Reading a minibinder interface on anhydro-N-acetylmuramic acid kinase

The surface this binder covers on anhydro-N-acetylmuramic acid kinase from Mergibacter septicus is a patch of helices and loops, with aromatic and aliphatic side chains lying among charged ones. The 75-residue minibinder meets it mainly through its second and third helices. Every structure and outcome here is a computer prediction, and none is an experimental measurement.

The target sequence, possibly a single domain of the protein, is MNKRLLLLLEQLEATMQRLDIWQIDSPSFDALSSTQPFALDHLTATEWLQWIFIPKLRGLATQKQPLPSKIAVTPYLEEACKERDYLAELLPAVAAIETFLLSASNPEDEV

The starting binder is SDKEKAERLVKKIEKLFKEIKKVMGDDPDLLVDYLEEGFKKMKKASKKGKITSEEYIEELEALVRILEGMLKKLQ

Modelled complex:
């Protein structure tokens, strides 16, 4: 049942809101350009979670589409947010989703 | 030299992307595609002199750590 994934996504969203890293409006192209002088015109790691990752997985779960068999997002967060005090609370919420998806990628799910 | 170090890191990153894609075998790789695009833009910025060689190497090393961590987690 995809209900477990939807719950984990709600918990991730609630965690991001509590940590004050959940945006109400999408970032503007100017803000994206200026936030990382070494980075390119790309979303920050927490923006990527909010605007790409969460909506994609929520869509797959609600439409009962095949879930990704494996993901590895926590190493990206660990590096990109390594100096942020919120990382310690953010990381477990994402890791729970990774663990769920890895368990769902059992090679015997069709056999 | 910085140029040689950057070239070694670029080749390592290219190999890591190939290995990760092989392990995943799945096409919906939102993060992998996103990181690969960032890698290409980073190389372009370095060629245009938009970042120093020191900054470039730091970013390449960060990407290596991300990709190695991803590969380790996926295996």
């Amino acid at each position: 049942m995809n209900k477990r994934l939807l719950l984990l996504l709600e918990q991730l969203e609630a965690t991001m809101q509590r940590l004050d890293i959940w945006q109400i409006d999408s970032p503007s192209f100017d803000a994206l350009s200026s936030t990382q002088p070494f980075a390119l015109d790309h979303l920050t790691a927490t923006e990527w979670l909010q605007w790409i990752f969460i909506p994609k997985l929520r869509g797959l779960a609600t439409q009962k589409q095949p879930l990704p068999s494996k993901i590895a997002v926590t190493p990206y967060l660990e590096e990109a947010c390594k100096e942020r005090d919120y990382l310690a609370e953010l990381l477990p919420a994402v890791a729970a989703i990774e663990t769920f998806l890895l368990s769902a990628s059992n090679p015997e799910d069709e056999v | 030299s910085d140029k040689e170090k950057a070239e070694r890191l670029v080749k390592k990153i290219e190999k890591l992307f190939k290995e990760i894609k092989k392990v995943m075998g799945d096409d919906p790789d939102l993060l992998v595609d996103y990181l690969e695009e960032g890698f290409k833009k980073m190389k372009k910025a370095s060629k245009k002199g938009k970042i120093t060689s020191e900054e470039y190497i730091e970013e390449l090393e960060a990407l290596v750590r991300i990709l190695e961590g991803m590969l380790k987690k996926l295996q």

Each trial makes replacements in the binder and is compared with the baseline, the best design up to that point.

1. What happens with D26N and E55W, at two positions that have no steady hold on the target? The pair is predicted to be neutral. W55 reaches the target's L40 while N26 stays unengaged, so an added hydrophobic contact need not improve a design. The starting binder remains the baseline.

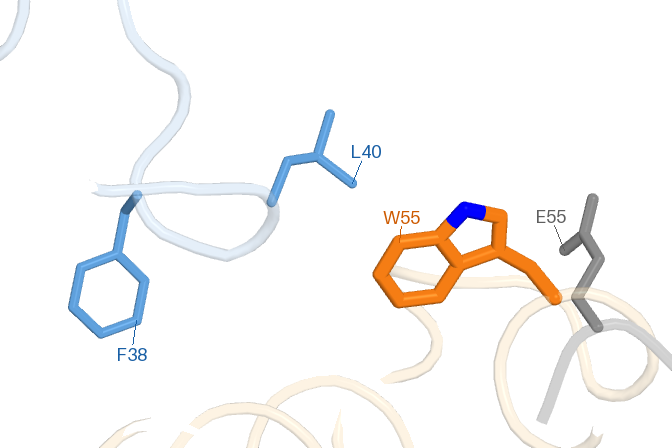
E55W near the target's F38 and L40, with the old side chain in gray, the new one in orange and target residues in blue. Dashes in these pictures mark polar contacts in a single prediction; the discussion ignores those that don't recur across predictions.

2. How do Y34H and K73E fare? Y34 lies against the target's H42 and W48 and hydrogen-bonds to its L43 backbone, while K73 rests on the target's A72 and P75 and forms a salt bridge with E98. The variant scores level with the baseline and is set aside. H34 keeps the packing and hydrogen-bonds to the target's Y76. E73 faces a like charge in the target's E98 but bonds to T74, which may help offset the lost bridge.

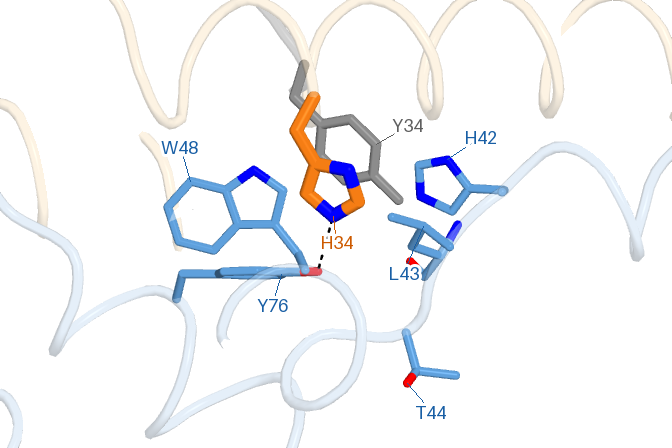
Y34H among the target's H42, L43, W48 and Y76.

3. What about D26W, E59Y, R65Y and I66L? D26 has no steady partner, E59 touches the target's F38, R65 pairs with its E79, and I66 sits on its Y76 and E79. This design is predicted to bind far worse. No reliable pose emerges, so contacts cannot tell us which replacement is responsible.

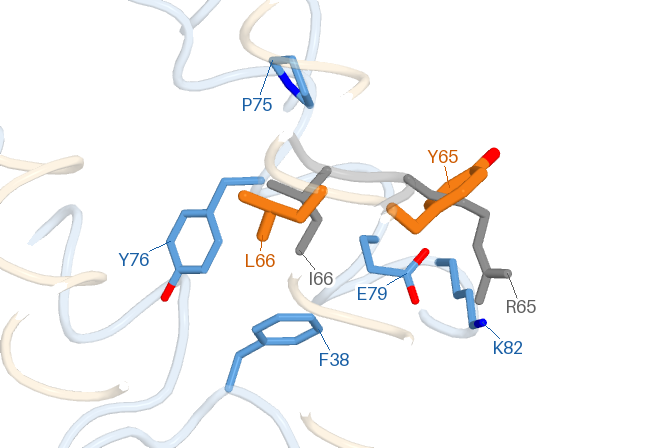
I66L and R65Y with the target's Y76, E79 and K82.

4. What do Y34N and I66M do to the contacts with the target's H42, L43 and W48, and its Y76 and E79, respectively? They are predicted to be harmful. M66 extends to the target's F38 and A80, but the short N34 only grazes H42 and W48. Lost packing is a plausible cause, though methionine's flexibility could also contribute.

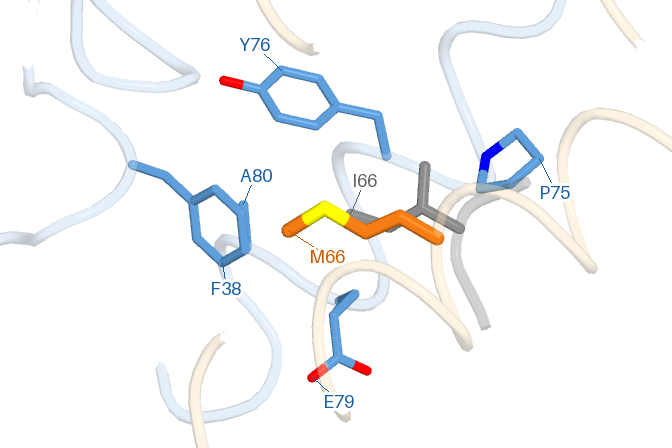
I66M beside the target's F38, Y76, E79 and A80.

5. How does the binder respond to E37F, E59P, R65G and I66F? E37 is unengaged, while the others touch the target's F38, E79 and Y76. The result scores far below the baseline. F66 still lies on the target's Y76, but P59 and G65 hold nothing, and the binder's L35, A62 and M70 lose contacts. Proline and glycine may destabilize the third helix, and the larger ring may crowd its neighbors.

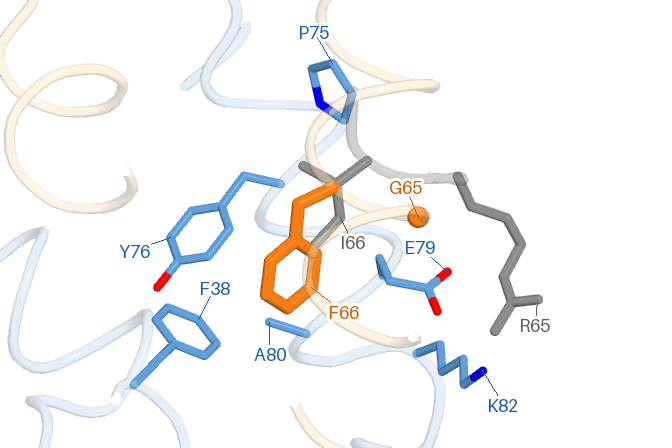
I66F and R65G near the target's Y76, E79 and K82.

6. What follows from E55Q, at a free position, and I66V, over the target's Y76 and E79? The combination is predicted to be harmless, and the baseline stands. Q55 stays free and V66 keeps both partners. Valine branches next to the backbone as isoleucine does, which may preserve the fit.

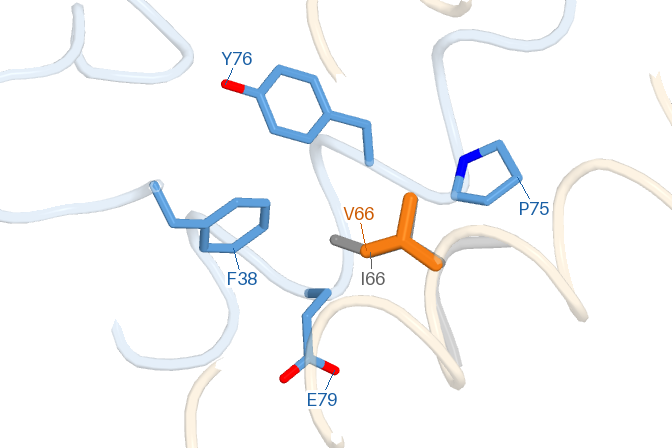
I66V against the target's Y76 and E79.

7. What is the effect of M24F, M42Q, I66L and M70F? M24 brushes the target's K70, M42 has no steady contact, I66 covers the target's Y76 and E79, and M70 covers its A72 and P75. The set is predicted to be strongly deleterious. Both new rings find target surface, but the binder shifts, L31 leaves the target's V73, and R65 loses its salt bridge. The altered shapes may not fit together in the original pose.

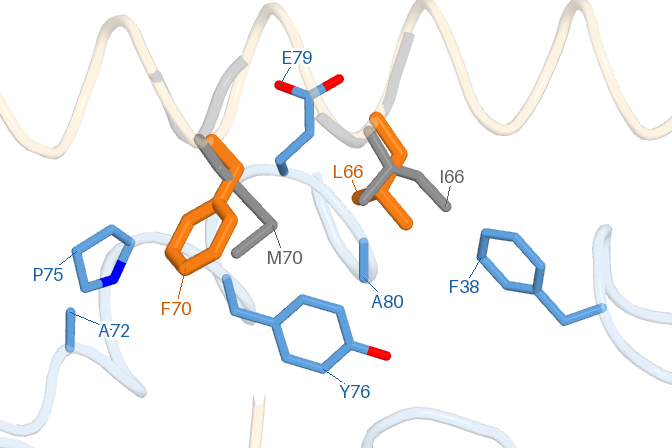
I66L and M70F near the target's A72, P75, Y76 and E79, with the old binder laid onto the new pose.

8. Where do E37D and L74D lead? E37 has no steady partner, whereas L74 nestles against the target's K70, I71 and A72. The variant is predicted to bind worse. D37 stays free and D74 retains only the target's K70, probably because a short, charged side chain is a poor cover for this loop.

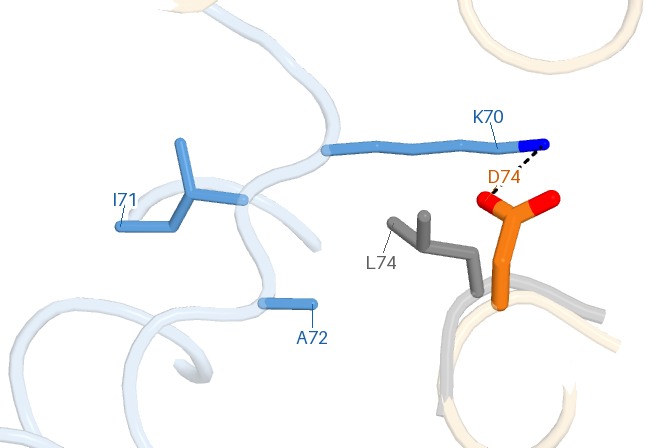
L74D beside the target's K70, I71 and A72.

9. What if L74D, at that same loop, comes with G38A, at a position without steady contact? This pair scores below the baseline. A38 gains the target's H42, but D74 hardly reaches its K70. Suspicion falls on the shared loss of leucine.

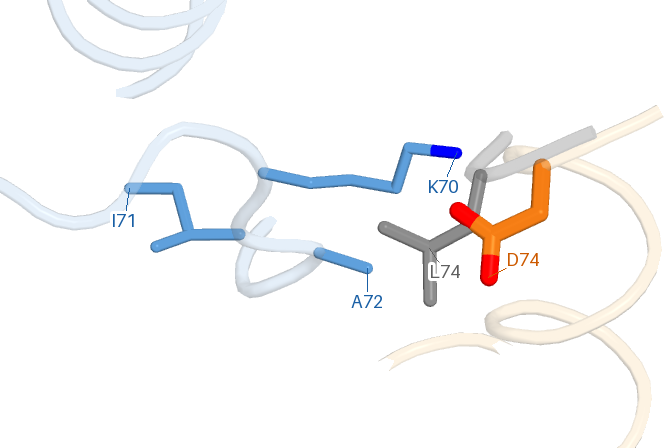
L74D and the target loop of K70, I71 and A72.

10. How do L31F, A45V, E59P and L74W perform? L31 sits among the target's W48, V73 and Y76, A45 is unengaged, E59 touches the target's F38, and L74 covers its K70 to A72. Together they are predicted to be deleterious. F31 keeps its partners, but W74 misses the target's I71, P59 loses contact, and the pose moves, parting the binder's L35 from the target's Y76. Added bulk and the helix proline are both possible causes.

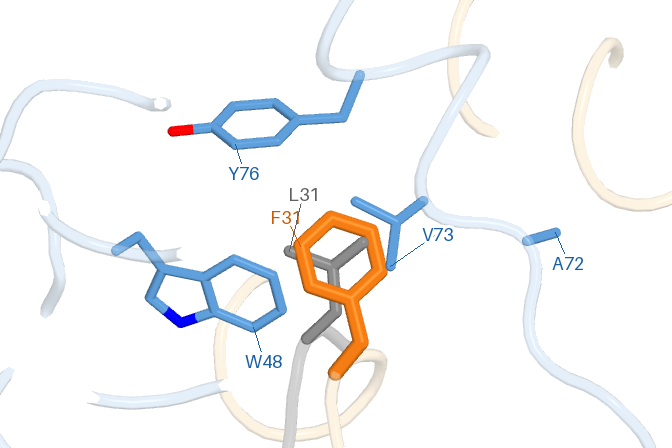
L31F among the target's W48, V73 and Y76.

11. What comes of D26V, I66F, K73R and L74I? D26 is free, while the others meet the target's Y76 and E79, its A72, P75 and E98, and its K70 loop, respectively. The design scores far below the baseline. R73 preserves the salt bridge, but I74 only skims the loop and the binder shifts. The binder's L35, A62 and M70 lose the same contacts as in trial 5, suggesting that F66, common to both, is too large.

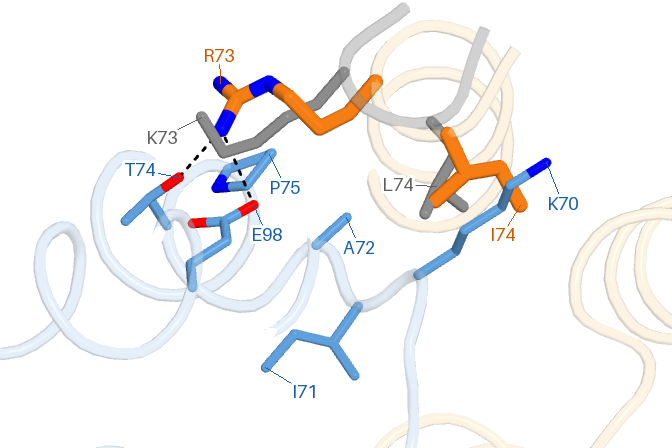
K73R and L74I near the target's K70, A72, P75 and E98.

12. What happens when I51V, which alters a contact with the target's F38, joins L74D at the target's K70 loop? The pair is predicted to be harmful. V51 meets the target's P37 instead, and D74 forms a salt bridge with its K70. All three variants with D74 fall behind, so even a charge pair seems not to substitute for leucine's packing.

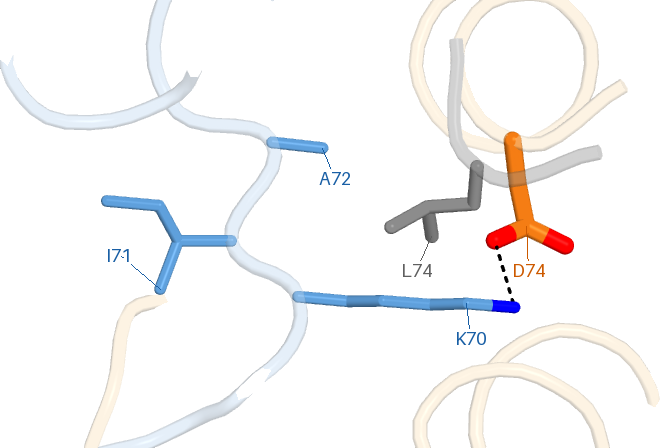
L74D facing the target's K70, I71 and A72.

13. What do Y34Q and E59Y bring, where the old residues touch the target's H42, L43 and W48, and its F38? They are predicted to be neutral and are not kept. In a shifted pose, Q34 hydrogen-bonds to the target's D41 and W48, while Y59 lies on its P37 and F38. Polar bonds may compensate for the missing ring at position 34.

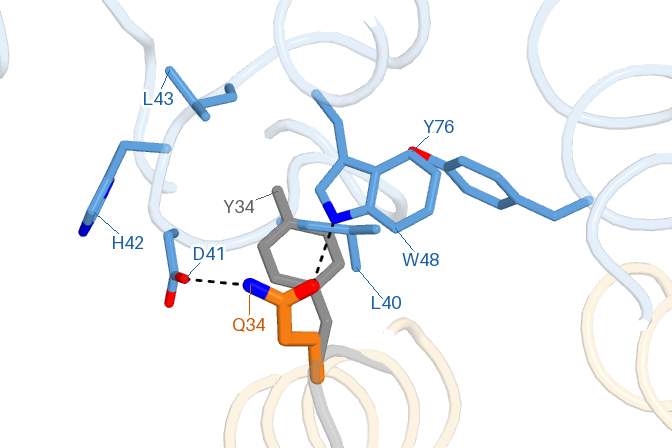
Y34Q near the target's L40, D41 and W48.

14. How do E37K, G38K, K41N and A62S turn out? E37 and G38 lack steady contacts, K41 grazes the target's D41, and A62 rests on its E79. The set is predicted to be beneficial, and all four enter the new baseline. S62 adds a hydrogen bond to the target's E79, K38 brushes its Y76, and K37 and N41 have no steady partners. The binder's D27 also engages the target's P68 and S69. The serine bond, extra positive charge near an acidic surface, or removal of a helix glycine could each help.

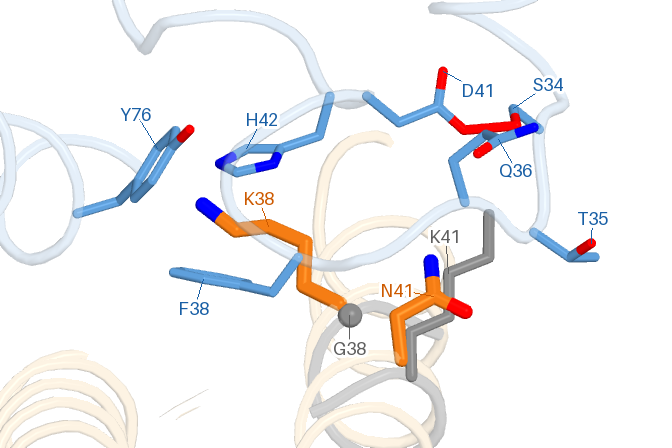
K41N and G38K near the target's D41, H42 and Y76.

15. What about D27E and Y34F? In this baseline D27 lies along the target's P68 to K70, hydrogen-bonding to S69 and K70, and Y34 meets the target's W48 and bonds to its L43 backbone. The variant is predicted to bind better and becomes the baseline. E27 lets go of the loop, while F34 settles against the target's D41, L43, W48 and Y76, and the binder's L30 gains the target's I52. Fuller nonpolar packing may outweigh the lost hydrogen bonds, though neither replacement is tested alone.

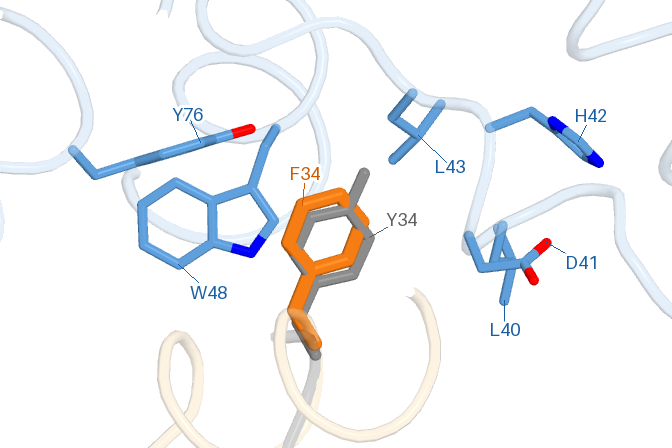
Y34F among the target's D41, L43, W48 and Y76.

16. What results from V23E, L35K, I66S and K73L? V23 skims the target's K70, L35 and I66 both press on its Y76, and K73 bridges to its E98. The design is predicted to bind much worse and has no trustworthy pose. Placing polar side chains at two hydrophobic contacts while removing a salt bridge is a likely, but unresolved, explanation.

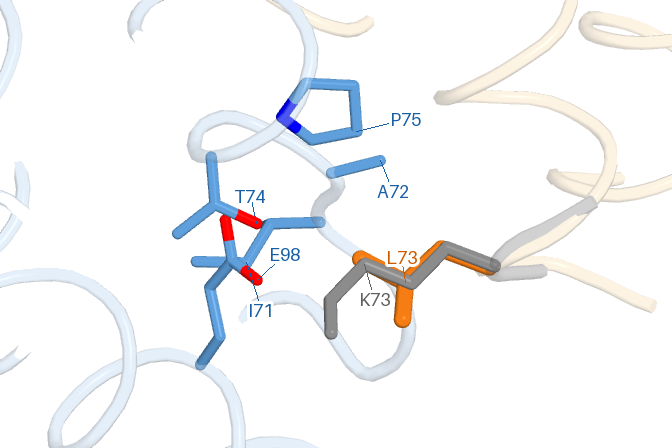
K73L with the target's A72, P75 and E98.

17. How do R65K and M70F compare? R65 pairs with the target's E79, and M70 spans its A72 and P75. The variant scores about the same, leaving the baseline unchanged. K65 touches the target's E79 without a salt bridge, and F70 keeps only its A72. That bridge appears dispensable here, and M70F alone seems unlikely to explain trial 7.

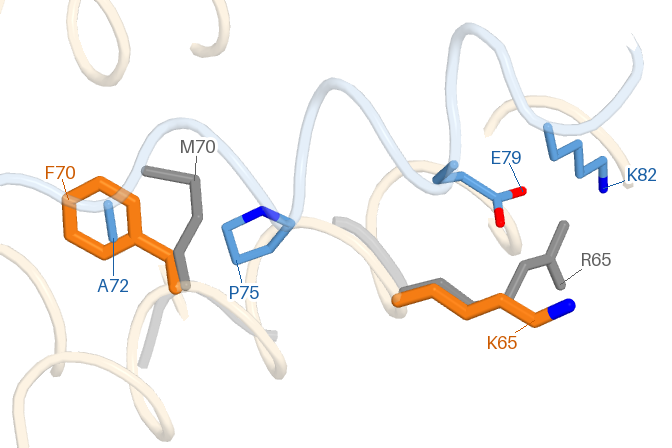
R65K and M70F near the target's A72, P75, E79 and K82.

18. What is the outcome of E27L, L30W, F34I and K38Y? E27 is free, L30 touches the target's I52 and K56, F34 sits among its D41, L43, W48 and Y76, and K38 now lies on its D41. These replacements are predicted to be very harmful. W30 spreads over the target's F53, K56, L57 and L60, but I34 loses its Y76 and the binder's L31 leaves the target's V73. New contacts at the edge may come at the expense of the center.

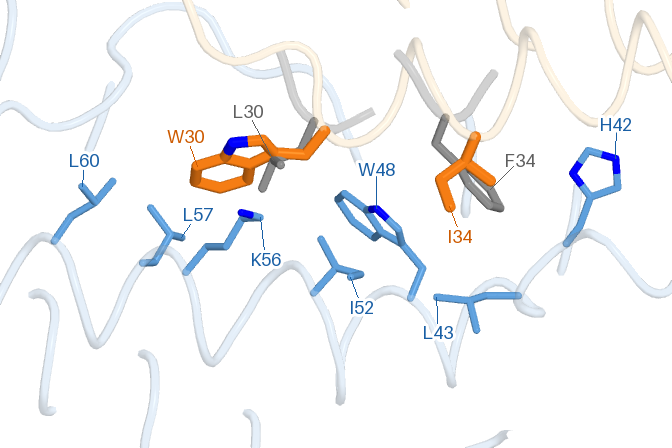
L30W and F34I near the target's W48, I52, K56 and L60.

19. How do E27Y, S62N, M70D and K73E do? E27 is unengaged, S62 bonds to the target's E79, and M70 and K73 cover its A72 and P75, with K73 also bridging to E98. The variant scores far below the baseline, and its pose is too uncertain to read. K73E is tolerated in trial 2, so aspartate on a nonpolar patch, or the two new acids together, may be the problem.

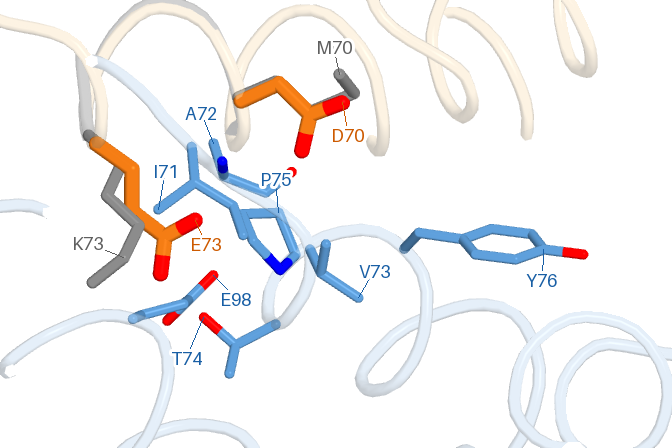
K73E and M70D near the target's A72, P75 and E98, with the variant laid onto the earlier design's pose.

The best design is the one from trial 15, carrying D27E, Y34F, E37K, G38K, K41N and A62S. It is predicted to bind far better than the start, with a confidently modelled interface.

Its sequence is SDKEKAERLVKKIEKLFKEIKKVMGDEPDLLVDFLEKKFKNMKKASKKGKITSEEYIEELESLVRILEGMLKKLQ

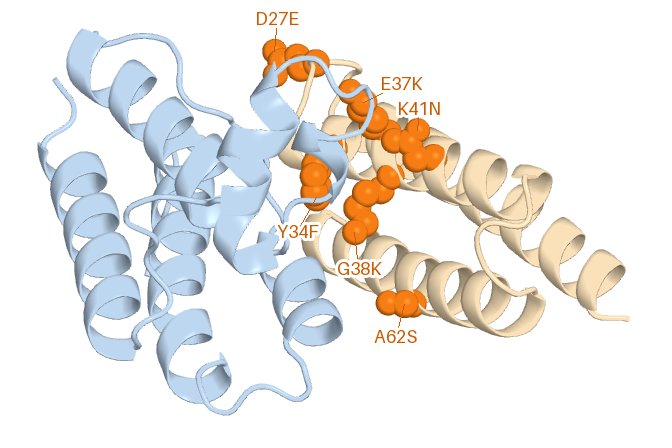
The final complex, with the target in pale blue, the binder in pale orange and side chains that differ from the start as orange spheres.

So what does this target want? The predictions favor a close hydrophobic fit around its W48, V73 and Y76, supplied by the binder's L31, F34, L35 and I66, with L30 alongside. Phenylalanine is the best design's choice at 34, though histidine and glutamine appear tolerable. Position 66 seems to prefer isoleucine or valine. Position 70 suits methionine or phenylalanine over the target's A72, and position 74 suits leucine against its K70 to A72 loop.

Around this center, the predictions favor polar partners for the target's acids: the binder's K38 and N41 at D41, S62 and R65 at E79, and K73 at E98. The salt bridges seem more negotiable than the packing. Since replacements always come in groups, the cautions are inferences: avoid aspartate at 74, extra bulk at 66, charges at the central hydrophobic positions, and proline or glycine within the third helix.